Minibinder variants against a Bacteroidota zeta toxin

Target, a zeta toxin from Bacteroidota (possibly a single domain of it): MLVFWLNSEELAISRVETRVKEGGHHIPEDVIRRRYKSGLKNFFNLYLAKVDNWLFVNNSGDTYEIIAEGALKEETISNVEQWEDLKRNYYGN

Starting binder, 67 residues: QSESFVAFPPDYDLGPGNDGVIVIASSKYDEEFLKAAEEIAKLLNEGSRESYKRLIELFKEYGIEVV

The two are predicted to dock like this:
């Protein structure tokens, strides 16, 4: 499982707006924010425990940064600070 | 499970206007798939019409279905 994460709701809104200019459908800001939160909560609370292999990537701006990965119940955390912040905000909530 | 797919937000716009989180499930988790992940990330950041056309081609090449 691959997860591409933008590190703020504002960046997610900006990326949707860019896509609308390229012919994508408009999505209201409140819907974008709700889906952002639900997507992260679902990953941490539903998908993380059920998949054998996953990669979590910070894809913000020009940065491709692997934050964490899992294989067969083993986790490798490459960015501890961001990973713990994500878990604090979305895991168990 | 064994099937490869991409989960976009339920509205399925031209790309991951997806609220900042894109989940791609694949049964092929190897070095070649991980190299495709970098290209997918690059194309997602570019956000042009040509980049989305290339994304769709990559999804087909790796057997990734849009759901």
């Amino acid at each position: 499982m691959l997860v591409f994460w933008l590190n703020s709701e504002e960046l997610a809104i900006s990326r949707v707006e860019t896509r609308v200019k390229e012919g994508g459908h408009h999505i209201p800001e409140d819907v974008i924010r709700r889906r952002y939160k639900s997507g992260l909560k679902n990953f941490f609370n539903l998908y993380l425990a059920k998949v054998d292999n996953w990669l979590f990537v910070n894809n913000s701006g020009d940065t491709y940064e692997i934050i964490a990965e899992g294989a067969l119940k083993e986790e490798t955390i490459s960015n501890v600070e961001q990973w713990e912040d994500l878990k604090r905000n979305y895991y168990g909530n | 499970q064994s099937e490869s797919f991409v989960a976009f937000p339920p509205d399925y716009d031209l790309g991951p206007g997806n609220d900042g989180v894109i989940v791609i499930a694949s049964s092929k988790y190897d070095e070649e798939f991980l190299k495709a992940a970098e290209e997918i990330a690059k194309l997602l950041n570019e956000g042009s019409r040509e980049s989305y056309k290339r994304l769709i081609e990559l999804f087909k090449e790796y057997g990734i279905e849009v759901v």

The site centred on the target's N-terminal strand. Binder residues 20 to 24 ran alongside it, making backbone hydrogen bonds to target Leu2, Phe4 and Leu6. The binder's second helix covered target Leu2, Phe4 and Tyr64 and reached the loop around target Asn59, while its third helix met target Arg19. Every structure and every effect on binding described here was computed, and none was measured. Each variant was made by editing the running best binder, initially the starting design, and was compared with it.

Tyr52Leu replaced a tyrosine in the binder's third helix that lay against target Arg19 and hydrogen-bonded to it. The edit was predicted to destabilize the complex and was dropped. The model could no longer place the binder reliably. Leucine has neither a hydroxyl nor a flat ring to lay against arginine, and either loss may have mattered.

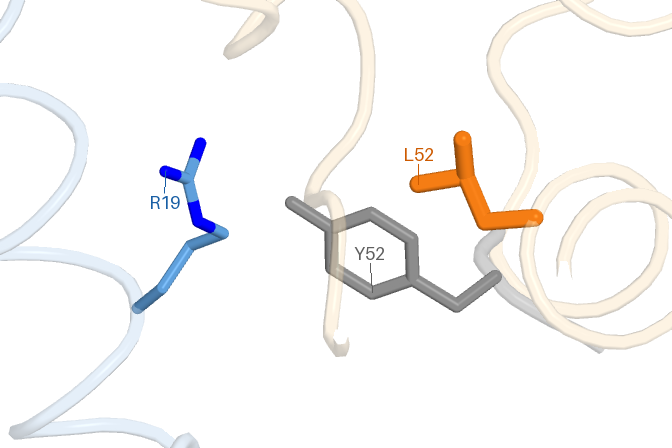
Tyr52Leu beside target Arg19, with the old side chain in gray, the new one in orange and target residues in blue. Only one of the repeated predictions is pictured each time, with dashes for its possible hydrogen bonds; a bond that most other predictions lack is treated as absent in the text.

Gly17Glu added a side chain to a binder loop that only grazed target Val16, Arg19 and Ile27. The variant was expected to be a weaker binder, and its position on the target was uncertain. Although an arginine was nearby, the loop may have needed the small size or backbone freedom of glycine more than an acid.

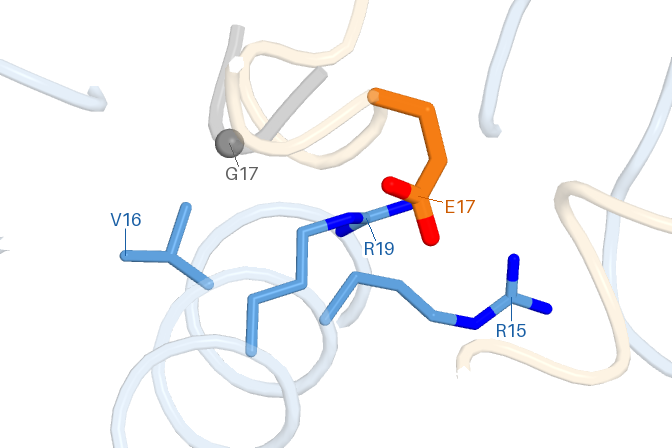
Gly17Glu, overlaid on the earlier design's pose, with target Arg15, Val16 and Arg19.

Asp19Val + Tyr29Phe + Glu38Tyr changed three separate places. Binder Asp19 had brushed target Ala12, Tyr29 had rested on target Asn53 and Trp54 with a hydrogen bond to the latter's backbone, and Glu38 had leaned on target Tyr64. The modelled interaction got weaker, with no dependable pose. The edits removed two charges and a bonding hydroxyl, but their effects could not be separated.

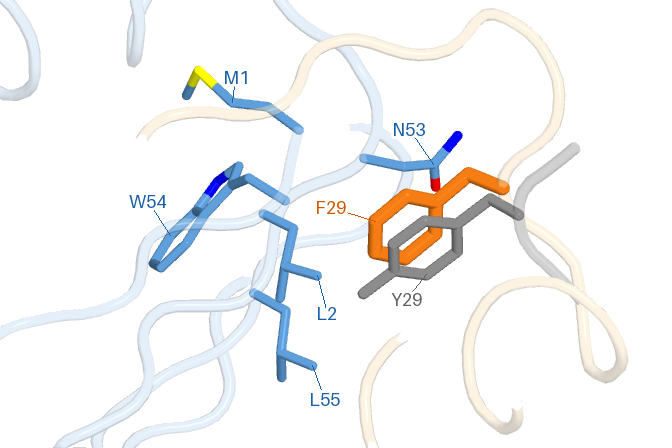
Tyr29Phe with target Met1, Leu2, Asn53, Trp54 and Leu55.

Tyr12Lys + Val21Pro + Ile22Leu altered a loop residue with no lasting target contact and two residues of the binder's pairing strand. Val21 had touched target Leu40, and Ile22 had met target Phe4 through both backbone and side chain. By the model, this variant was less likely to bind, and it found no clear docking position. Proline was a plausible cause, since it lacks a backbone NH and tends to distort strands, but it was not tested alone.

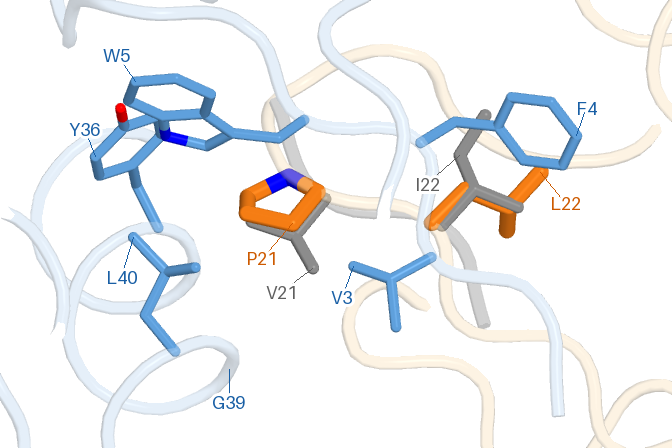
Val21Pro and Ile22Leu near target Val3, Phe4, Trp5, Tyr36 and Leu40.

In Ile24Thr + Ser48Lys, the binder's isoleucine had paired with the backbone of target Leu2 and touched target Phe4, while the serine had only skimmed target Glu22. The pair was predicted to destabilize the complex, and the binding mode became uncertain. A smaller, more polar threonine may have covered the phenylalanine poorly, though the lysine could also have contributed.

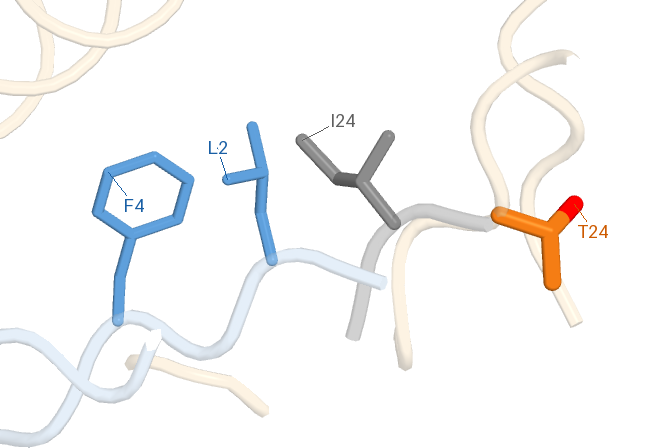
Ile24Thr, overlaid on the earlier design's pose, with target Leu2 and Phe4.

Glu38Trp put a large aromatic group on the binder's second helix, where glutamate had rested against target Tyr64. A weaker binder was expected, and the model gave no trustworthy arrangement of the chains. Ring stacking might have seemed attractive here, but tryptophan was perhaps too bulky or rigid for the space.

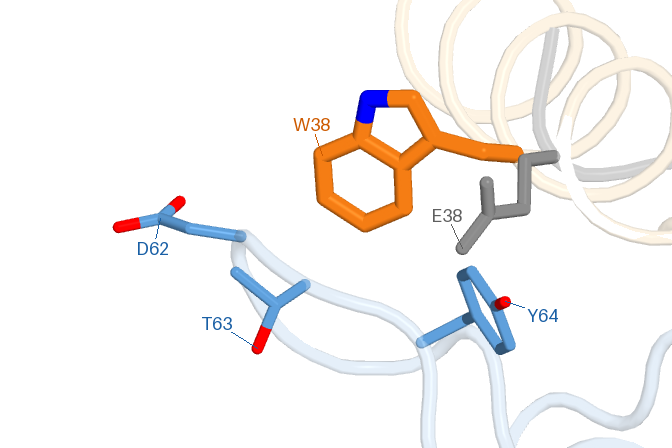
Glu38Trp beside target Asp62, Thr63 and Tyr64.

Leu14Ile + Ile24Glu + Phe33His involved a binder loop leucine with no consistent target contact, the strand isoleucine that met target Leu2 and Phe4, and a helix phenylalanine lying on target Leu2. The modelled interaction weakened and the pose was unresolved, so the starting design remained the running best. Two edits brought polar groups to a hydrophobic patch, where shedding their water would probably have been costly.

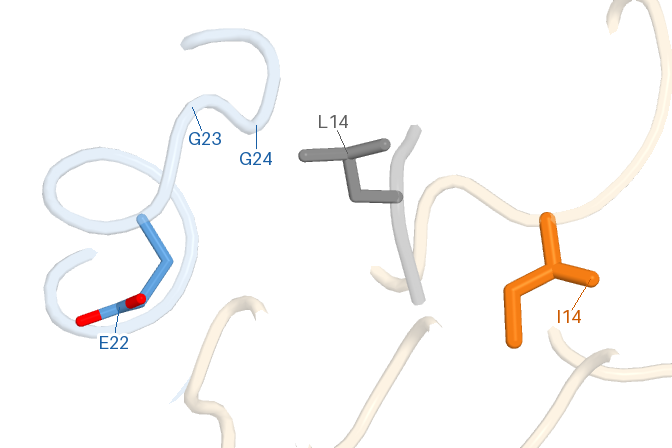
Leu14Ile, overlaid on the earlier design's pose, with target Glu22, Gly23 and Gly24.

Val23Ile + Asn45Lys lengthened two binder side chains. The strand valine had touched target Met1 and Val3, and the helix asparagine had hydrogen-bonded to target Arg15, Asn59 and the backbone of Gly61. The combination was predicted to stabilize the complex and became the running best. Ile23 kept the old contacts and also reached target Phe43 and Tyr47. Lys45 lay along target Arg15 and Asn59 and bonded to the backbone of target Gly61 and Thr63. Elsewhere, binder Asp19 formed a salt bridge with target Arg35, and the backbone of binder Asn18 bonded to target Arg19. Longer reach plausibly helped at both edited positions, but neither could be credited alone.

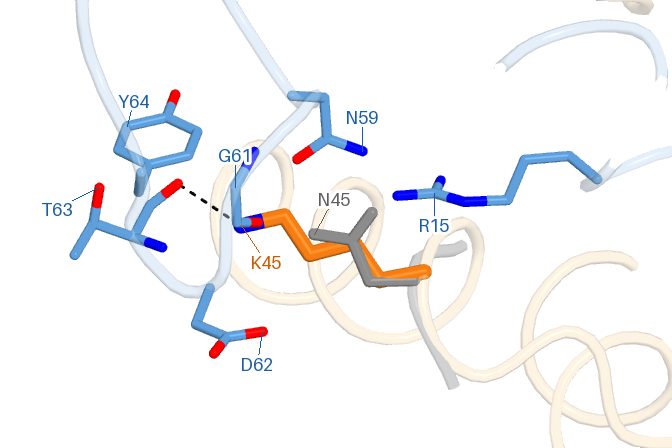
Asn45Lys with target Arg15, Asn59 and the stretch from Gly61 to Tyr64.

Glu38Asp shortened the binder side chain that rested on target Tyr64 by one methylene group. The variant was much less likely to bind, by the model, which could not settle on a pose. Because the charge was unchanged, the likelier causes were lost reach and aspartate's poorer fit to a helix. Together with the tryptophan result, this suggested a narrow tolerance at the position.

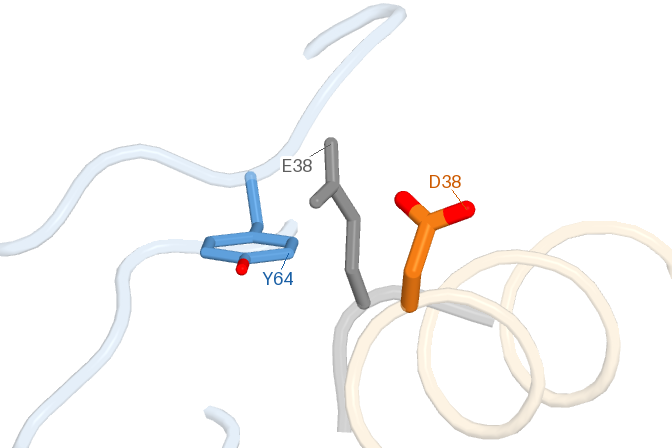
Glu38Asp next to target Tyr64.

Tyr12Phe + Leu34Ala + Ala37Val came next. In the running best, binder Tyr12 lay on target Gly23 and Gly24, Leu34 lightly touched target Leu55, and Ala37 sat against target Leu2. The modelled interaction got far weaker, without a reliable pose. Branched valine may have crowded the helix against the target, or the loss of leucine may have loosened the binder's own packing.

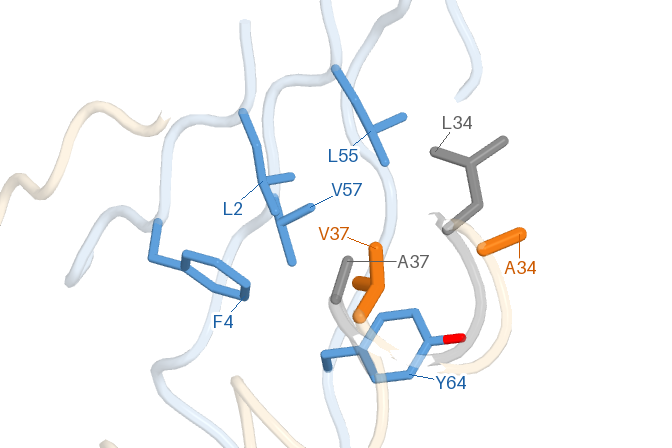
Ala37Val and Leu34Ala near target Leu2, Phe4, Leu55, Val57 and Tyr64.

Ser48Glu changed the binder loop serine that sat just within reach of target Glu22. It was expected to give a weaker binder and was not kept. The new glutamate made no stable target contact, and the links from binder Asn18 to target Arg19 and from binder Asp19 to target Arg35 disappeared. Repulsion between the glutamates might have shifted this side of the interface, although lysine here had also been part of a variant predicted to be weaker.

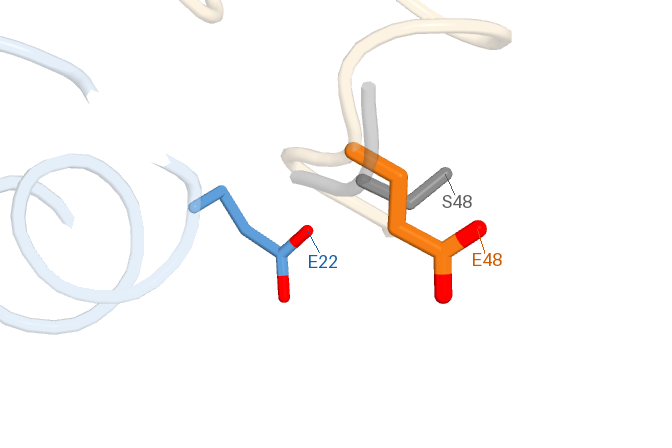
Ser48Glu near target Glu22.

Ile22Leu, now on its own, moved the branch point of a binder side chain that touched target Phe4 at the centre of the strand pairing. By the model, the variant was more likely to bind, and it became the running best. Leucine kept the same backbone bonding and side-chain partner, so the contacts did not explain the gain. Its shape may simply have fitted the ring better. The edit's earlier appearance alongside Val21Pro had therefore been a poor guide to its value.

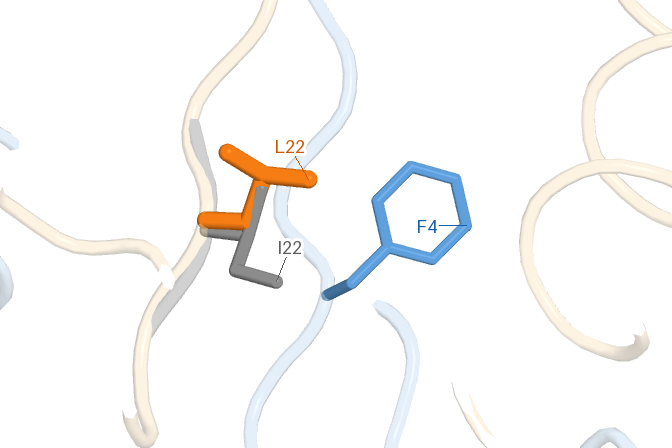
Ile22Leu against target Phe4.

Ile23Val + Phe33Asp restored the binder's original valine, where isoleucine had touched target Met1, Val3, Phe43 and Tyr47, and replaced the ring that covered target Leu2. The edits were predicted to destabilize the complex greatly, leaving no credible pose. Valine had supported docking in the starting design, so a charge against the target leucine was the stronger suspect, though the shorter strand residue may have added to the loss.

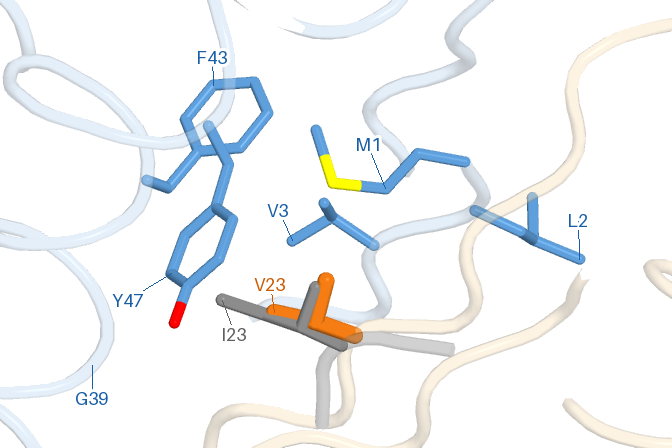
Ile23Val with target Met1, Leu2, Val3, Gly39, Phe43 and Tyr47.

Asp11Phe + Phe33Leu + Ala41Val placed hydrophobic residues at three binder positions. Asp11 had no regular target partner, Phe33 covered target Leu2, and Ala41 nestled against target Phe4 and Tyr64 while its backbone bonded to target Asn59. The variant was expected to be a much weaker binder and could not be docked with confidence. Hydrophobic character alone was evidently not enough. Valine may have been too large for the alanine's slot, or leucine too small to replace the ring.

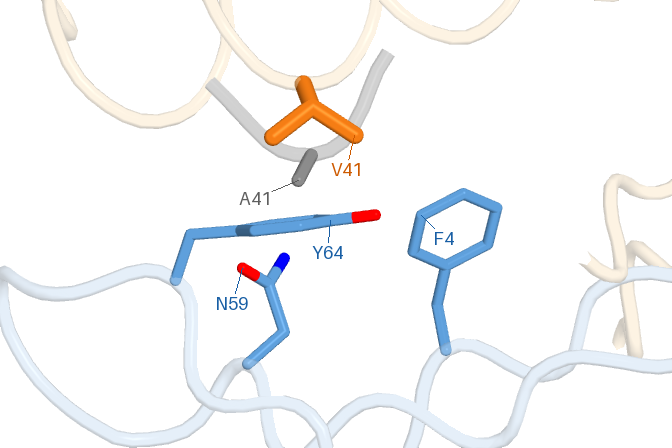
Ala41Val, overlaid on the earlier design's pose, with target Phe4, Asn59 and Tyr64.

Pro16Glu exchanged a binder loop proline that had glancing contact with target Arg35. The modelled interaction got weaker, and the proline stayed. The glutamate touched and hydrogen-bonded to target His25, and binder Tyr52 regained a bond to target Arg19. However, binder Ile24 lost its side-chain contact with target Leu2, and binder Val67 left target Tyr47. The polar gains apparently did not make up for that packing.

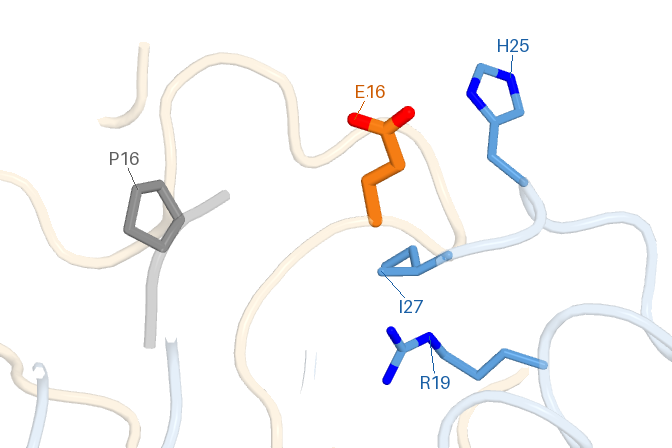
Pro16Glu, with the old binder overlaid on the new pose, near target Arg19, His25 and Ile27.

Asn18Tyr + Ala25Gln + Tyr29Trp enlarged three binder side chains. Asn18 had made only slight side-chain contact with target Arg19, Ala25 had grazed target Met1, and Tyr29 had rested on target Asn53 and Trp54. The variant was expected to be a stronger binder and took over as the running best. Tyr18 now lay against target Arg19, Gln25 lay against target Met1, and Trp29 spread across target Met1, Leu2 and Asn53 to Leu55. Fuller coverage at both ends of the pairing strand was the likely reason, with each edit's share unknown.

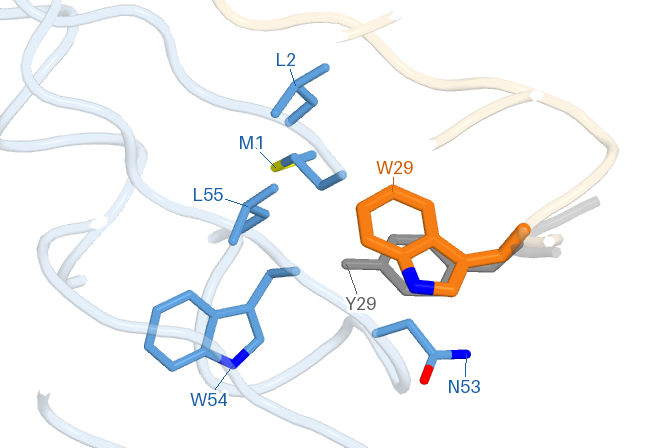
Tyr29Trp with target Met1, Leu2, Asn53, Trp54 and Leu55.

Ser26Pro changed a residue at the end of the binder's pairing strand that had no persistent contact with the target. The edit was predicted to stabilize the complex and was carried forward. Proline did not engage the target either, but neighbouring binder Gln25 gained a hydrogen bond to the backbone of target Met1, while binder Ala37 lost contact with target Leu2. Stiffening the exit from the strand may have held Gln25 in place.

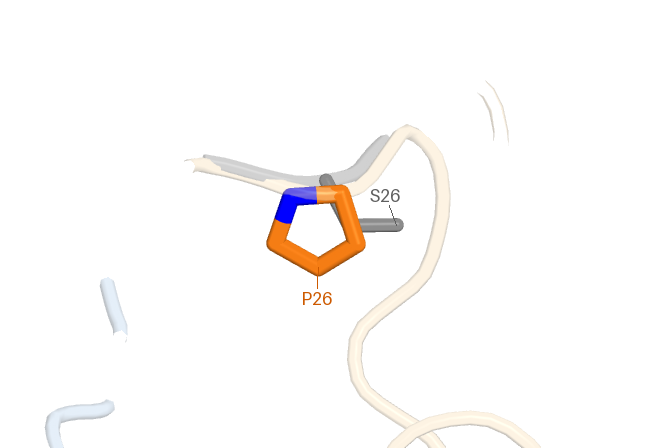
Ser26Pro, with no target residue close enough to be drawn.

Gly47Asp replaced a binder loop glycine that lay at the fringe of target Glu22. The model made this variant less likely to bind, and it was set aside. Asp47 formed a salt bridge with target Arg19, the backbone of binder Gly15 and Pro16 bonded to the same arginine, and binder Phe5 reached target Met1. Meanwhile, binder Val67 came away from target Met1 and Tyr47. That lost packing, or strain from replacing a loop glycine, may have outweighed the new bonds.

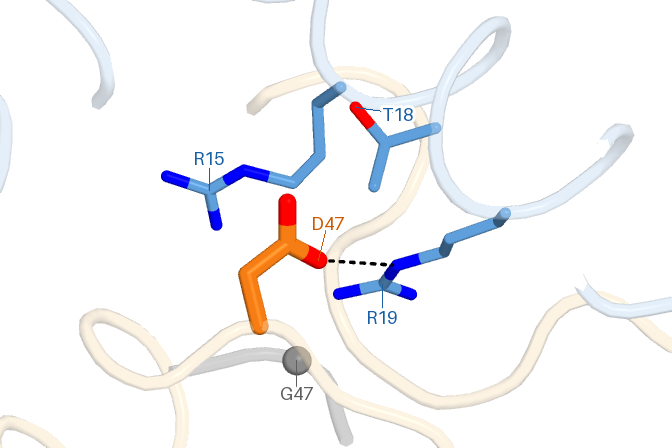
Gly47Asp near target Arg15, Thr18 and Arg19.

The best design overall carried Asn18Tyr + Ile22Leu + Val23Ile + Ala25Gln + Ser26Pro + Tyr29Trp + Asn45Lys. It had a confidently modelled interface and was predicted to be a far stronger binder than the starting design.

Its sequence: QSESFVAFPPDYDLGPGYDGVLIIQPSKWDEEFLKAAEEIAKLLKEGSRESYKRLIELFKEYGIEVV

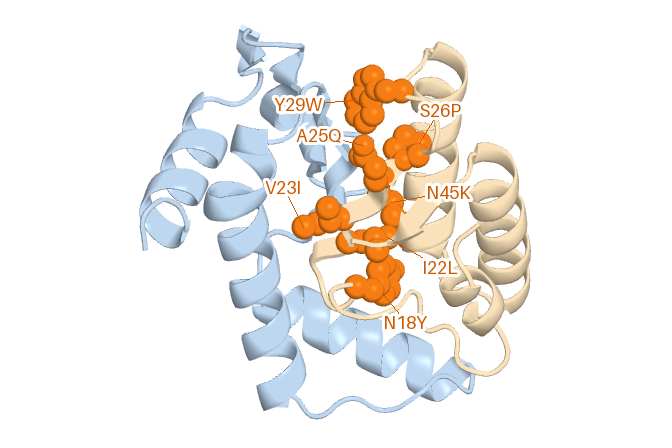
The whole final complex, with the target in pale blue, the binder in pale orange and side chains that differ from the start as orange spheres.

The predictions favored a binder that paired its backbone with the target's N-terminal strand through positions 20, 22 and 24 and covered both faces with hydrophobic side chains. On one face, binder Leu22, Ile24, Phe33, Ile40, Ala41 and Leu44 enclosed target Leu2 and Phe4. On the other, binder Val21 met target Tyr36 and Leu40, while Ile23 and Val67 reached target Met1 and Tyr47. At the strand's end, the favored set was glutamine at binder position 25, proline at 26 and a broad aromatic at 29.

Around that core, the model preferred binder tyrosines at 18 and 52 against target Arg19, an acid at 19 bridging target Arg19 and Arg35, glutamate at 38 beside target Tyr64, and a long hydrogen-bond donor at 45 for the backbone of target Gly61 and Thr63. It disfavored both tryptophan and aspartate at binder position 38, and acids at loop positions 16, 17, 47 and 48, even when they made new bonds. Proline at 21, polar residues at 24 or 33, and valine at 37 or 41 also looked best avoided, though those edits were seen only in combination with others.